# Side-chain replacements in a nanobody against a calponin-homology domain

The target was a calponin-homology (CH) domain-containing protein from *Panagrolaimus* sp. PS1159, and the sequence used may represent a single domain of it.

Target sequence: MEHEVINWIETITRKFAPKENAIGEWLKDGTILCQILDTVYPGSLKAKINTKKSQFSAAENITNFLESAKNVGIDESNLFELSDLLDEKDIGKIIKTLAYLKENVKIIIPIQFI

Starting nanobody (VHH, 117 residues): QVQLQESGGGLVQPGGSLRLSCAASGFTISNYALRWYRQAPGEEREFVAFINSDGSFTNYADSVKGRFTISRDNGKNTLYLQMNSLKPEDTAVYFCVAQRLGTPPSWGQGTQVTVSS

Residues are numbered sequentially along each chain, not by an antibody convention. The site combined helix and loop residues from three stretches of the target: V40 to K46, N71 to I74, and Y100 to I108.

In the starting binder, R35 of CDR1 lay against target Y41, CDR2 met target G43 to K46 and N71, and CDR3 reached target Y41, I74, N104, K106 and I108. The binder's framework added the aromatic side chains Y37, F47 and W107. All structures and binding outcomes described here were computed, and none was measured.

## Trial 1. F57→S and L101→V

The predicted effect of F57→S with L101→V on binding, judged against the starting design, was a large reduction. In the binder, F57 of CDR2 had rested against target S44, K46 and N71, and L101 of CDR3 against target I74 and N104. The variant could not be placed reliably on the target. Both replacements removed nonpolar surface, a plausible cause, but their shares could not be separated. Neither was kept.

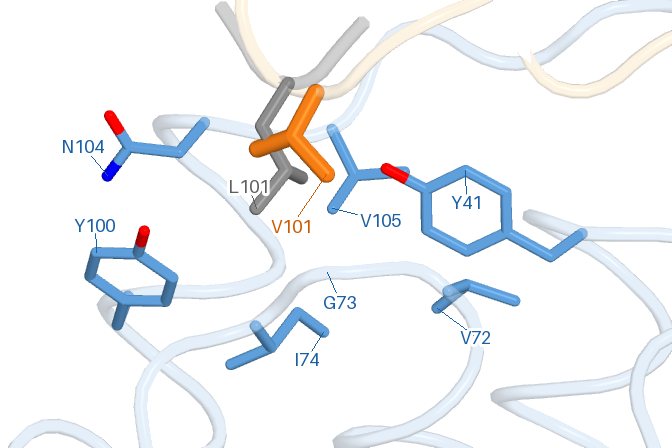
L101→V near target I74, Y100 and N104, with the old side chain in gray, the new one in orange and target residues in blue. Each close-up shows one of several predicted models, with close polar atoms joined by dashes; the discussion ignores those that don't recur across predictions.

## Trial 2. R35→Q and T103→L

Under R35→Q and T103→L, the interface was predicted to become stronger. Binder Q35 kept the arginine's packing against target Y41 and its hydrogen bond to the backbone of target P42, while giving up target I108. CDR3 position 103 only grazed target K106 before and after. A shorter, neutral side chain may have made the same bond without the cost of partly burying a charge, although neither replacement was tested alone. Both were carried forward.

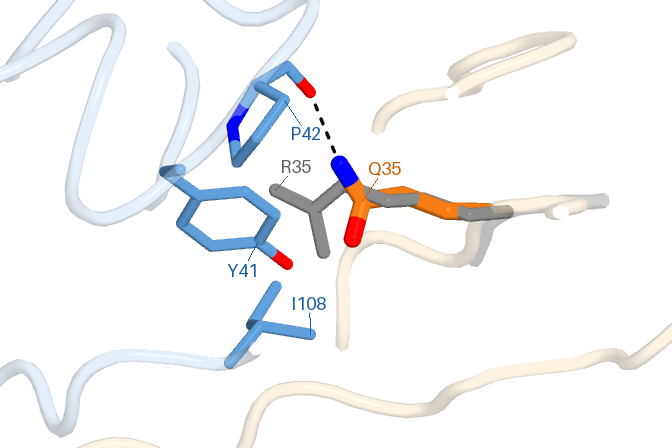
R35→Q beside target Y41, P42 and I108.

## Trial 3. F57→G and P105→L

Computed binding placed F57→G with P105→L far below the best design so far. Binder F57 had covered target K46 and N71, and P105 of CDR3 had lain against target I108. No dependable pose emerged, and the pair was discarded. Glycine removed the aromatic ring and leucine released proline's restraint on the loop, either of which could have been responsible.

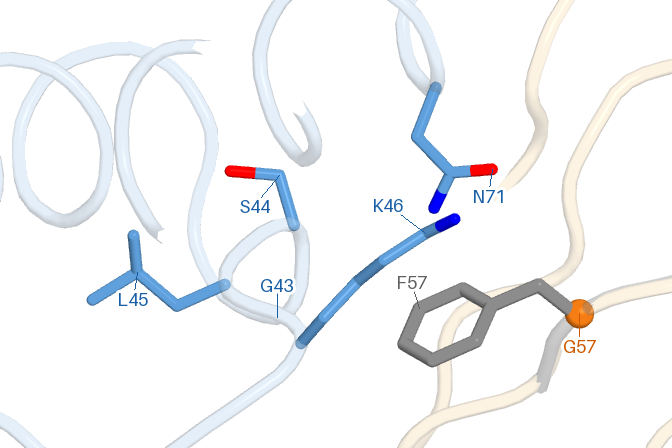
F57→G laid onto the earlier design's pose, near target S44, K46 and N71.

## Trial 4. A33→N

The A33→N variant was predicted to engage the target more strongly than the best design so far did. In CDR1, alanine had scarcely reached target Y41, whereas asparagine packed against target V72 and hydrogen-bonded to its backbone. The longer, polar side chain probably helped by reaching a backbone group that alanine could not use.

Nearby, binder N52 switched its hydrogen bond to the backbone of target N71, binder Q35 lost its bond to target P42, and binder F50 left target S44. The replacement was retained.

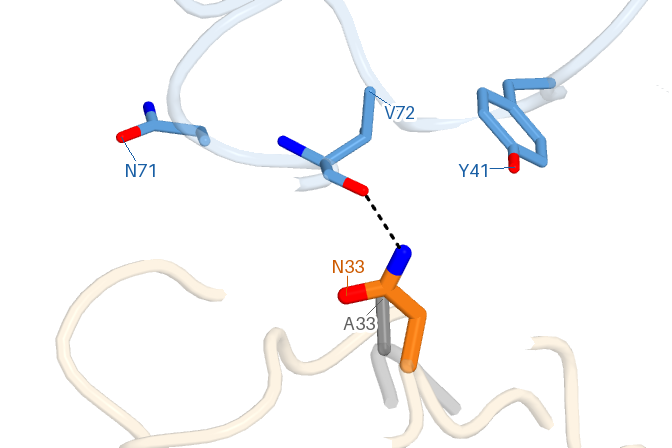
A33→N with target Y41, N71 and V72.

## Trial 5. L101→I

The modelled effect of L101→I on binding, relative to the best design so far, was an improvement. Both side chains packed against target G73 and I74, so the partners of this CDR3 residue did not explain the gain. Elsewhere, binder Q35 recovered its bond to the backbone of target P42, and binder N52 returned to its earlier bond with target N71, while binder F57 left target S44. Isoleucine's branching close to the backbone may have seated the binder more favorably. I101 was carried forward.

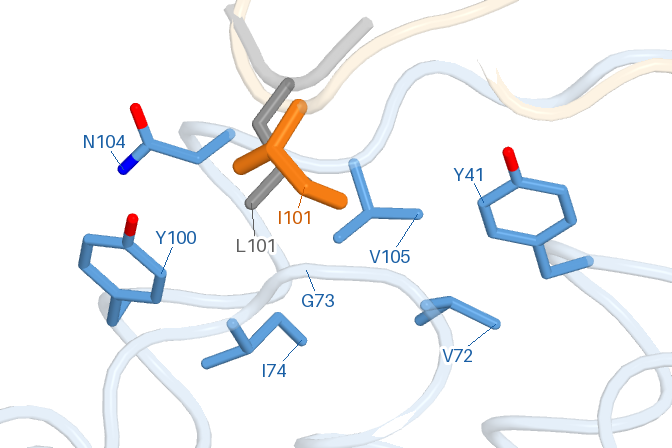
L101→I among target V72, G73, I74 and Y100.

## Trial 6. T28→S

Under T28→S, the modelled interface became neither appreciably stronger nor weaker. This CDR1 position made no lasting contact with the target as either residue, so the loss of a methyl group presumably mattered little. The best design so far kept T28.

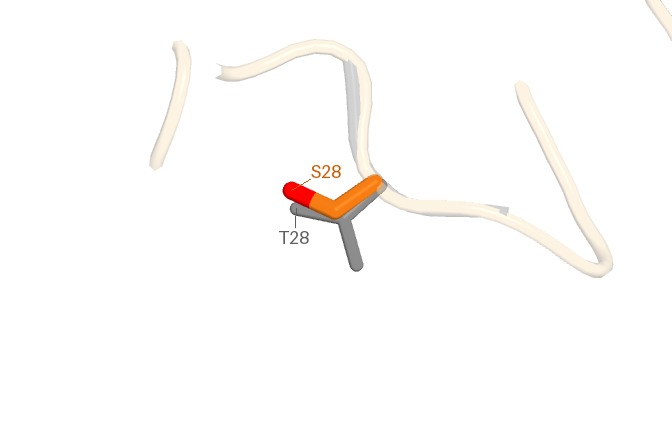
T28→S, with no target residue close enough to be drawn.

## Trial 7. N52→G and N59→F

The prediction for N52→G with N59→F put the variant far below the best design so far. In CDR2, N52 had hydrogen-bonded to target N71, and N59 to the backbone of target G43 and L45. Neither glycine nor phenylalanine offers a side chain capable of those bonds, which may explain why no well-defined complex was obtained. Both asparagines stayed.

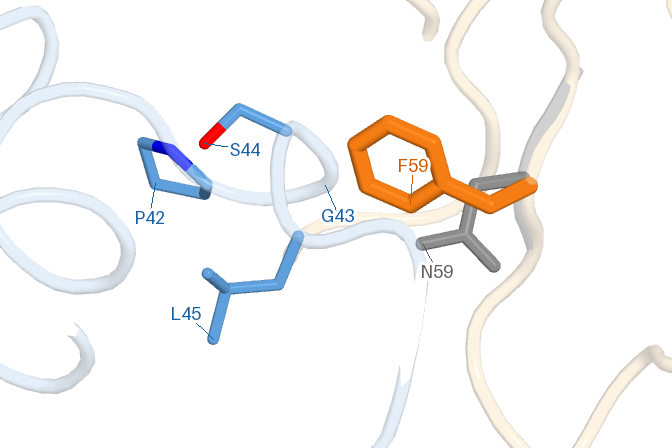
N59→F laid onto the earlier design's pose, beside target P42, G43, S44 and L45.

## Trial 8. P105→T

In the model, the P105→T variant engaged the target less strongly than the best design so far did. The CDR3 proline had packed against target I108, which threonine only brushed. Binder N33 also lost its bond and packing with target Y41, and binder Q35 its bond to target P42, although binder F57 regained target S44. Proline's rigid, nonpolar ring may have both suited target I108 and steadied the neighboring contacts. The replacement was dropped.

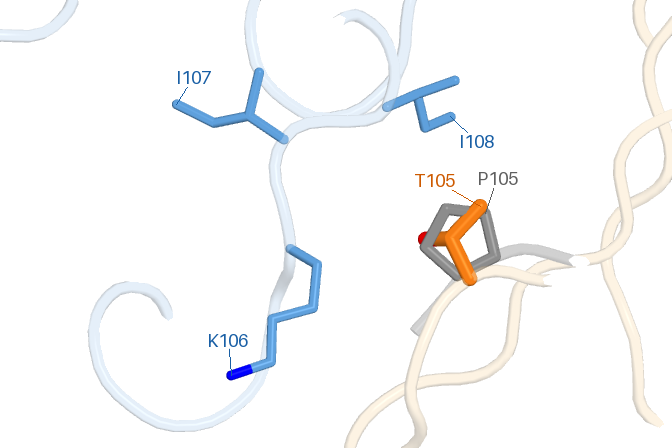
P105→T near target K106, I107 and I108.

## Trial 9. N33→D and I101→V

The computed effect of N33→D with I101→V was a large reduction in binding from the best design so far. Binder N33 had bonded to target Y41 and the backbone of target V72, but D33 held no consistent contact. The pose shifted: binder V101 sat away from target G73 and I74, only skimming target V105 and I109, and binder Q35 and Y37 lost contacts too.

Aspartate adds a charge and lacks the amide's hydrogen-bond donor, while valine has less reach than isoleucine. Either could have unsettled the interface, and neither was kept.

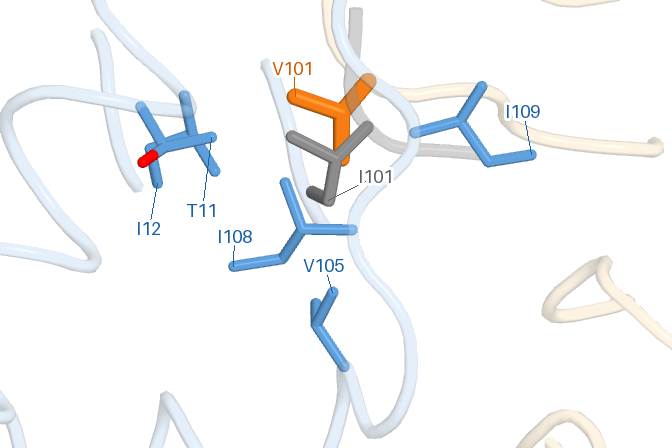
I101→V with the old binder laid onto the new pose, near target V105, I108 and I109.

## Trial 10. N59→L

Under N59→L, the interface was predicted to become much weaker. Binder N59 had packed against target G43 and bonded to the backbone of target G43 and L45, whereas the leucine variant had no reliable placement. Because leucine is similar in size but nonpolar, this single replacement suggested that the target loop needed the amide's hydrogen bonds more than its bulk. N59 was retained.

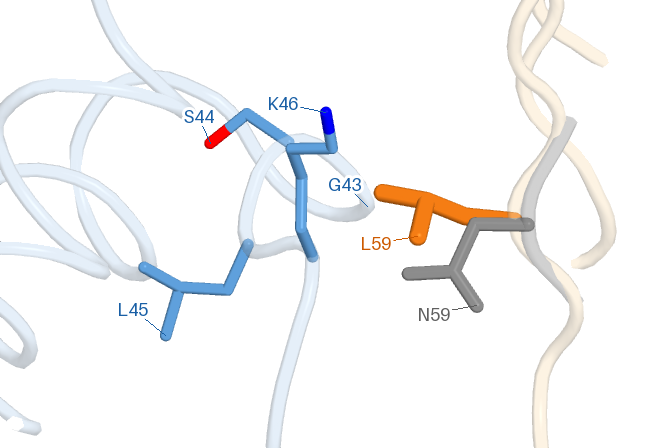
N59→L laid onto the earlier design's pose, alongside target G43, S44, L45 and K46.

## Trial 11. Q99→Y

Modelled binding placed Q99→Y about level with the best design so far. In CDR3, tyrosine preserved glutamine's packing against target Y41 and I108 but lost its hydrogen bond to the backbone of target K106. Binder N52 moved its bond to the backbone of target N71. The ring's broader surface may have offset the missing bond. The replacement was not adopted.

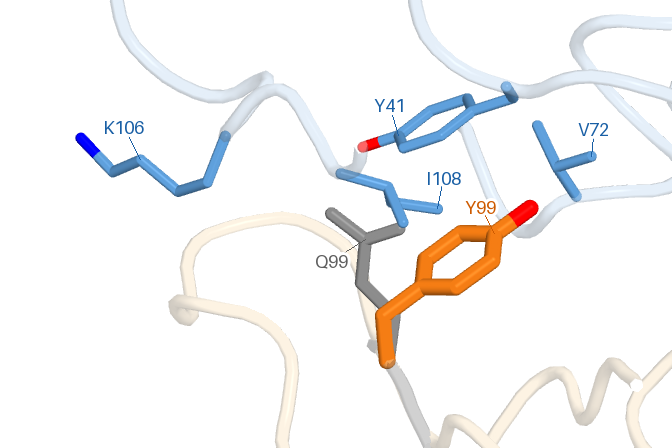
Q99→Y with target Y41, K106 and I108.

## Trial 12. S56→L and Q99→R

The variant with S56→L and Q99→R was computed to engage the target more strongly than the best design so far did. Binder R99 kept the packing against target Y41 and I108 and the bond to the backbone of target K106, and added one to the backbone of target V40. In CDR2, S56 had been at the edge of contact with target N71, and L56 had no persistent partner.

Arginine's length and multiple donors suit bridging two stretches of backbone, making it the likelier contributor, although it was not tested alone. Both replacements were carried forward.

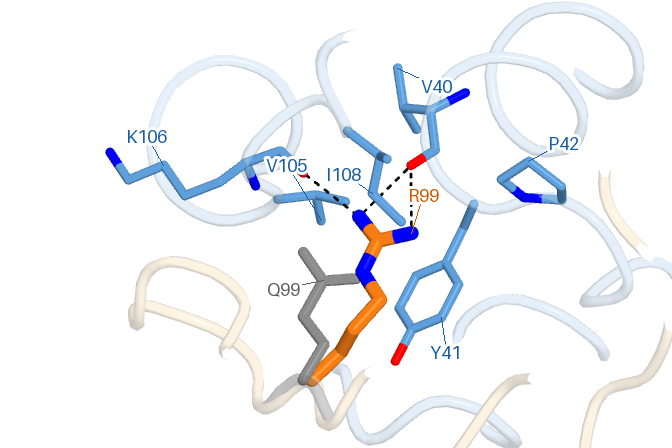
Q99→R among target V40, Y41, K106 and I108.

## Trial 13. F50→Y and N59→G

Judged against the best design so far, the predicted effect of F50→Y with N59→G was a large loss of binding. F50 of CDR2 had packed against target Y41, G43 and V72, while binder N59 held the backbone of target G43 and L45. The variant's pose was uncertain. Losing those backbone bonds could have sufficed, as trial 10 suggested, so the effect of tyrosine's added hydroxyl remained unknown. The pair was discarded.

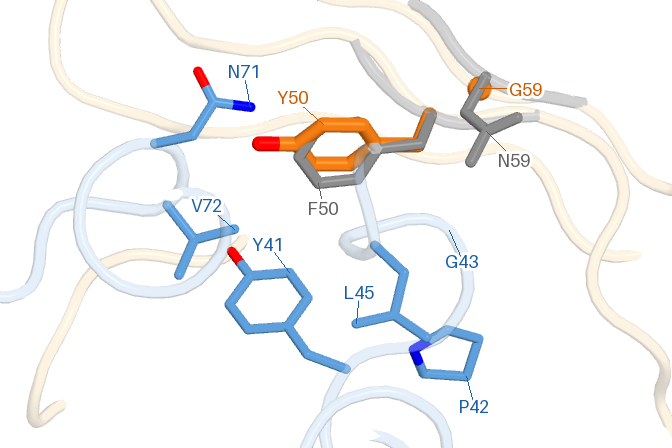
F50→Y and N59→G laid onto the earlier design's pose, near target Y41, G43, L45 and V72.

## Trial 14. I101→N and G102→H

Under I101→N and G102→H, the computed interface became much weaker. Binder I101 had by then nestled against target V72, G73, I74 and Y100, and asparagine exchanged that packing for a hydrogen bond to the backbone of target G73. Binder H102 preserved glycine's backbone-to-backbone bond with target N104, while binder Q35 lost its packing against target Y41.

A polar side chain was probably a poor match for this largely nonpolar patch, though histidine might also have strained CDR3. Neither replacement was kept.

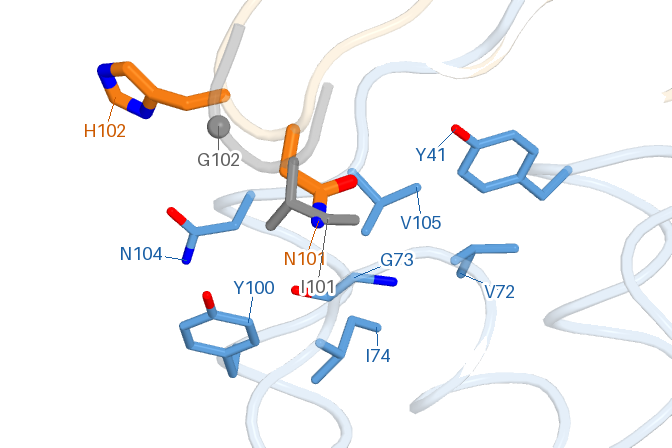
I101→N and G102→H beside target G73, I74, Y100 and N104.

## Trial 15. Q35→R and R99→Q

Predicted binding put Q35→R with R99→Q, which restored both starting residues, far below the best design so far. Binder R35 kept its contacts with target Y41 and P42 and regained target I108. Binder Q99 still bonded to target K106 and added a bond from its own backbone to target Y41, but lost target V40 and I108.

Because L56 and L103 remained in the binder, the result supported a role for Q35, R99 or both in the earlier gains. Arginine appeared better placed at 99 than at 35, and that arrangement was kept.

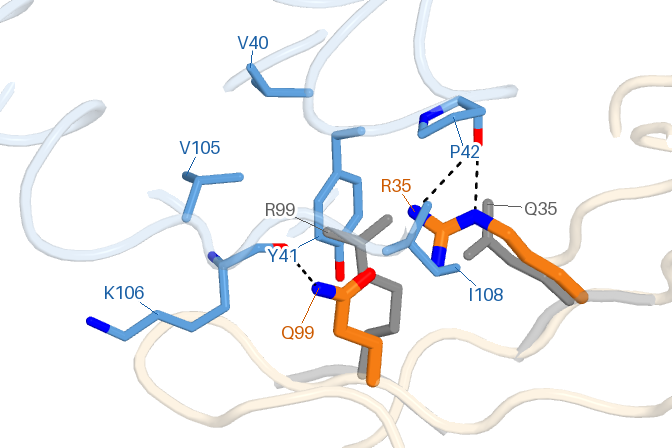
R99→Q and Q35→R with target V40, Y41, P42, K106 and I108.

## Trial 16. F57→K and L103→R

The variant with F57→K and L103→R was predicted to engage the target far less strongly than the best design so far did. Binder F57 had lain against target K46 and N71, whereas L103 of CDR3 had no regular contact. No convincing pose was found. Lysine removed the ring and would have brought a positive charge near target K46, a plausible penalty, although an effect of binder R103 could not be excluded. Both replacements were dropped.

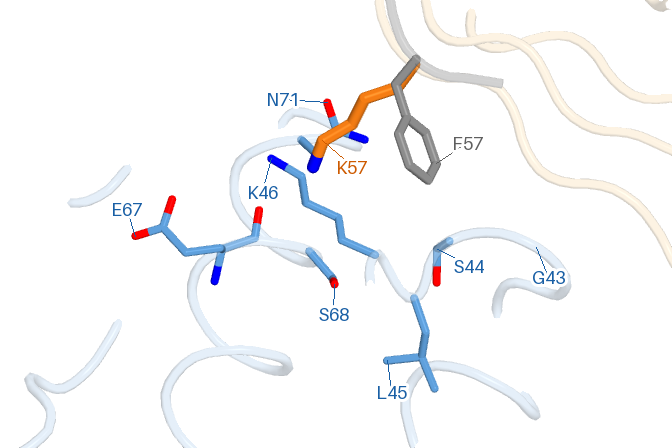
F57→K laid onto the earlier design's pose, near target K46, E67 and N71.

## Trial 17. F50→L and R99→G

The modelled effect of F50→L with R99→G was a large reduction in binding from the best design so far. Binder F50 had contacted target Y41, G43 and V72, and binder R99 had bridged the backbones of target V40 and K106. The variant could not be positioned with confidence. Both original side chains had packed against target Y41, so shrinking them together probably hollowed out the center of the interface. Neither replacement was adopted.

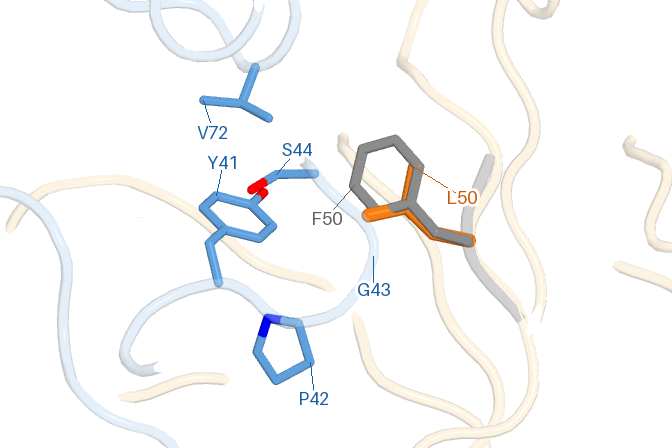
F50→L laid onto the earlier design's pose, beside target Y41, G43 and V72.

## The final design

The best design overall came from trial 12 and carried A33→N, R35→Q, S56→L, Q99→R, L101→I and T103→L. Its predicted binding was far better than that of the starting nanobody, and its interface was modelled with confidence.

Final sequence: QVQLQESGGGLVQPGGSLRLSCAASGFTISNYNLQWYRQAPGEEREFVAFINSDGLFTNYADSVKGRFTISRDNGKNTLYLQMNSLKPEDTAVYFCVARRIGLPPSWGQGTQVTVSS

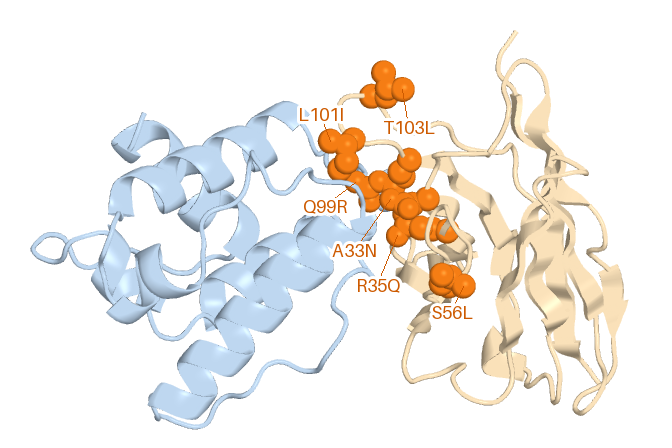
The whole final complex, with the target in pale blue, the binder in pale orange and side chains that differ from the start as orange spheres.

## What the target wants from a binder

The predictions favored polar side chains that reached the target's exposed backbone: binder N59 for target G43 and L45, N33 for target V72, Q35 for target P42, and R99 for target V40 and K106. Single replacements supported N33 and N59 directly, whereas the evidence for Q35 and R99 came from pairs. Binder N52 and the backbone of G102 added bonds to target N71 and N104, respectively.

Around these bonds, the favored binder had isoleucine at 101 against the nonpolar patch near target I74, a rigid proline at 105, and phenylalanines at 50 and 57, although those rings were only replaced alongside other residues. Its framework aromatics Y37, F47 and W107 covered target P42, G43 and I108 and were never varied.

The predictions argued against removing the amide at binder position 59 or placing threonine at 105. With less certainty about individual causes, they also disfavored a small or positively charged residue at 57, aspartate at 33, valine or asparagine at 101, glycine at 99, and arginine at 35 instead of 99.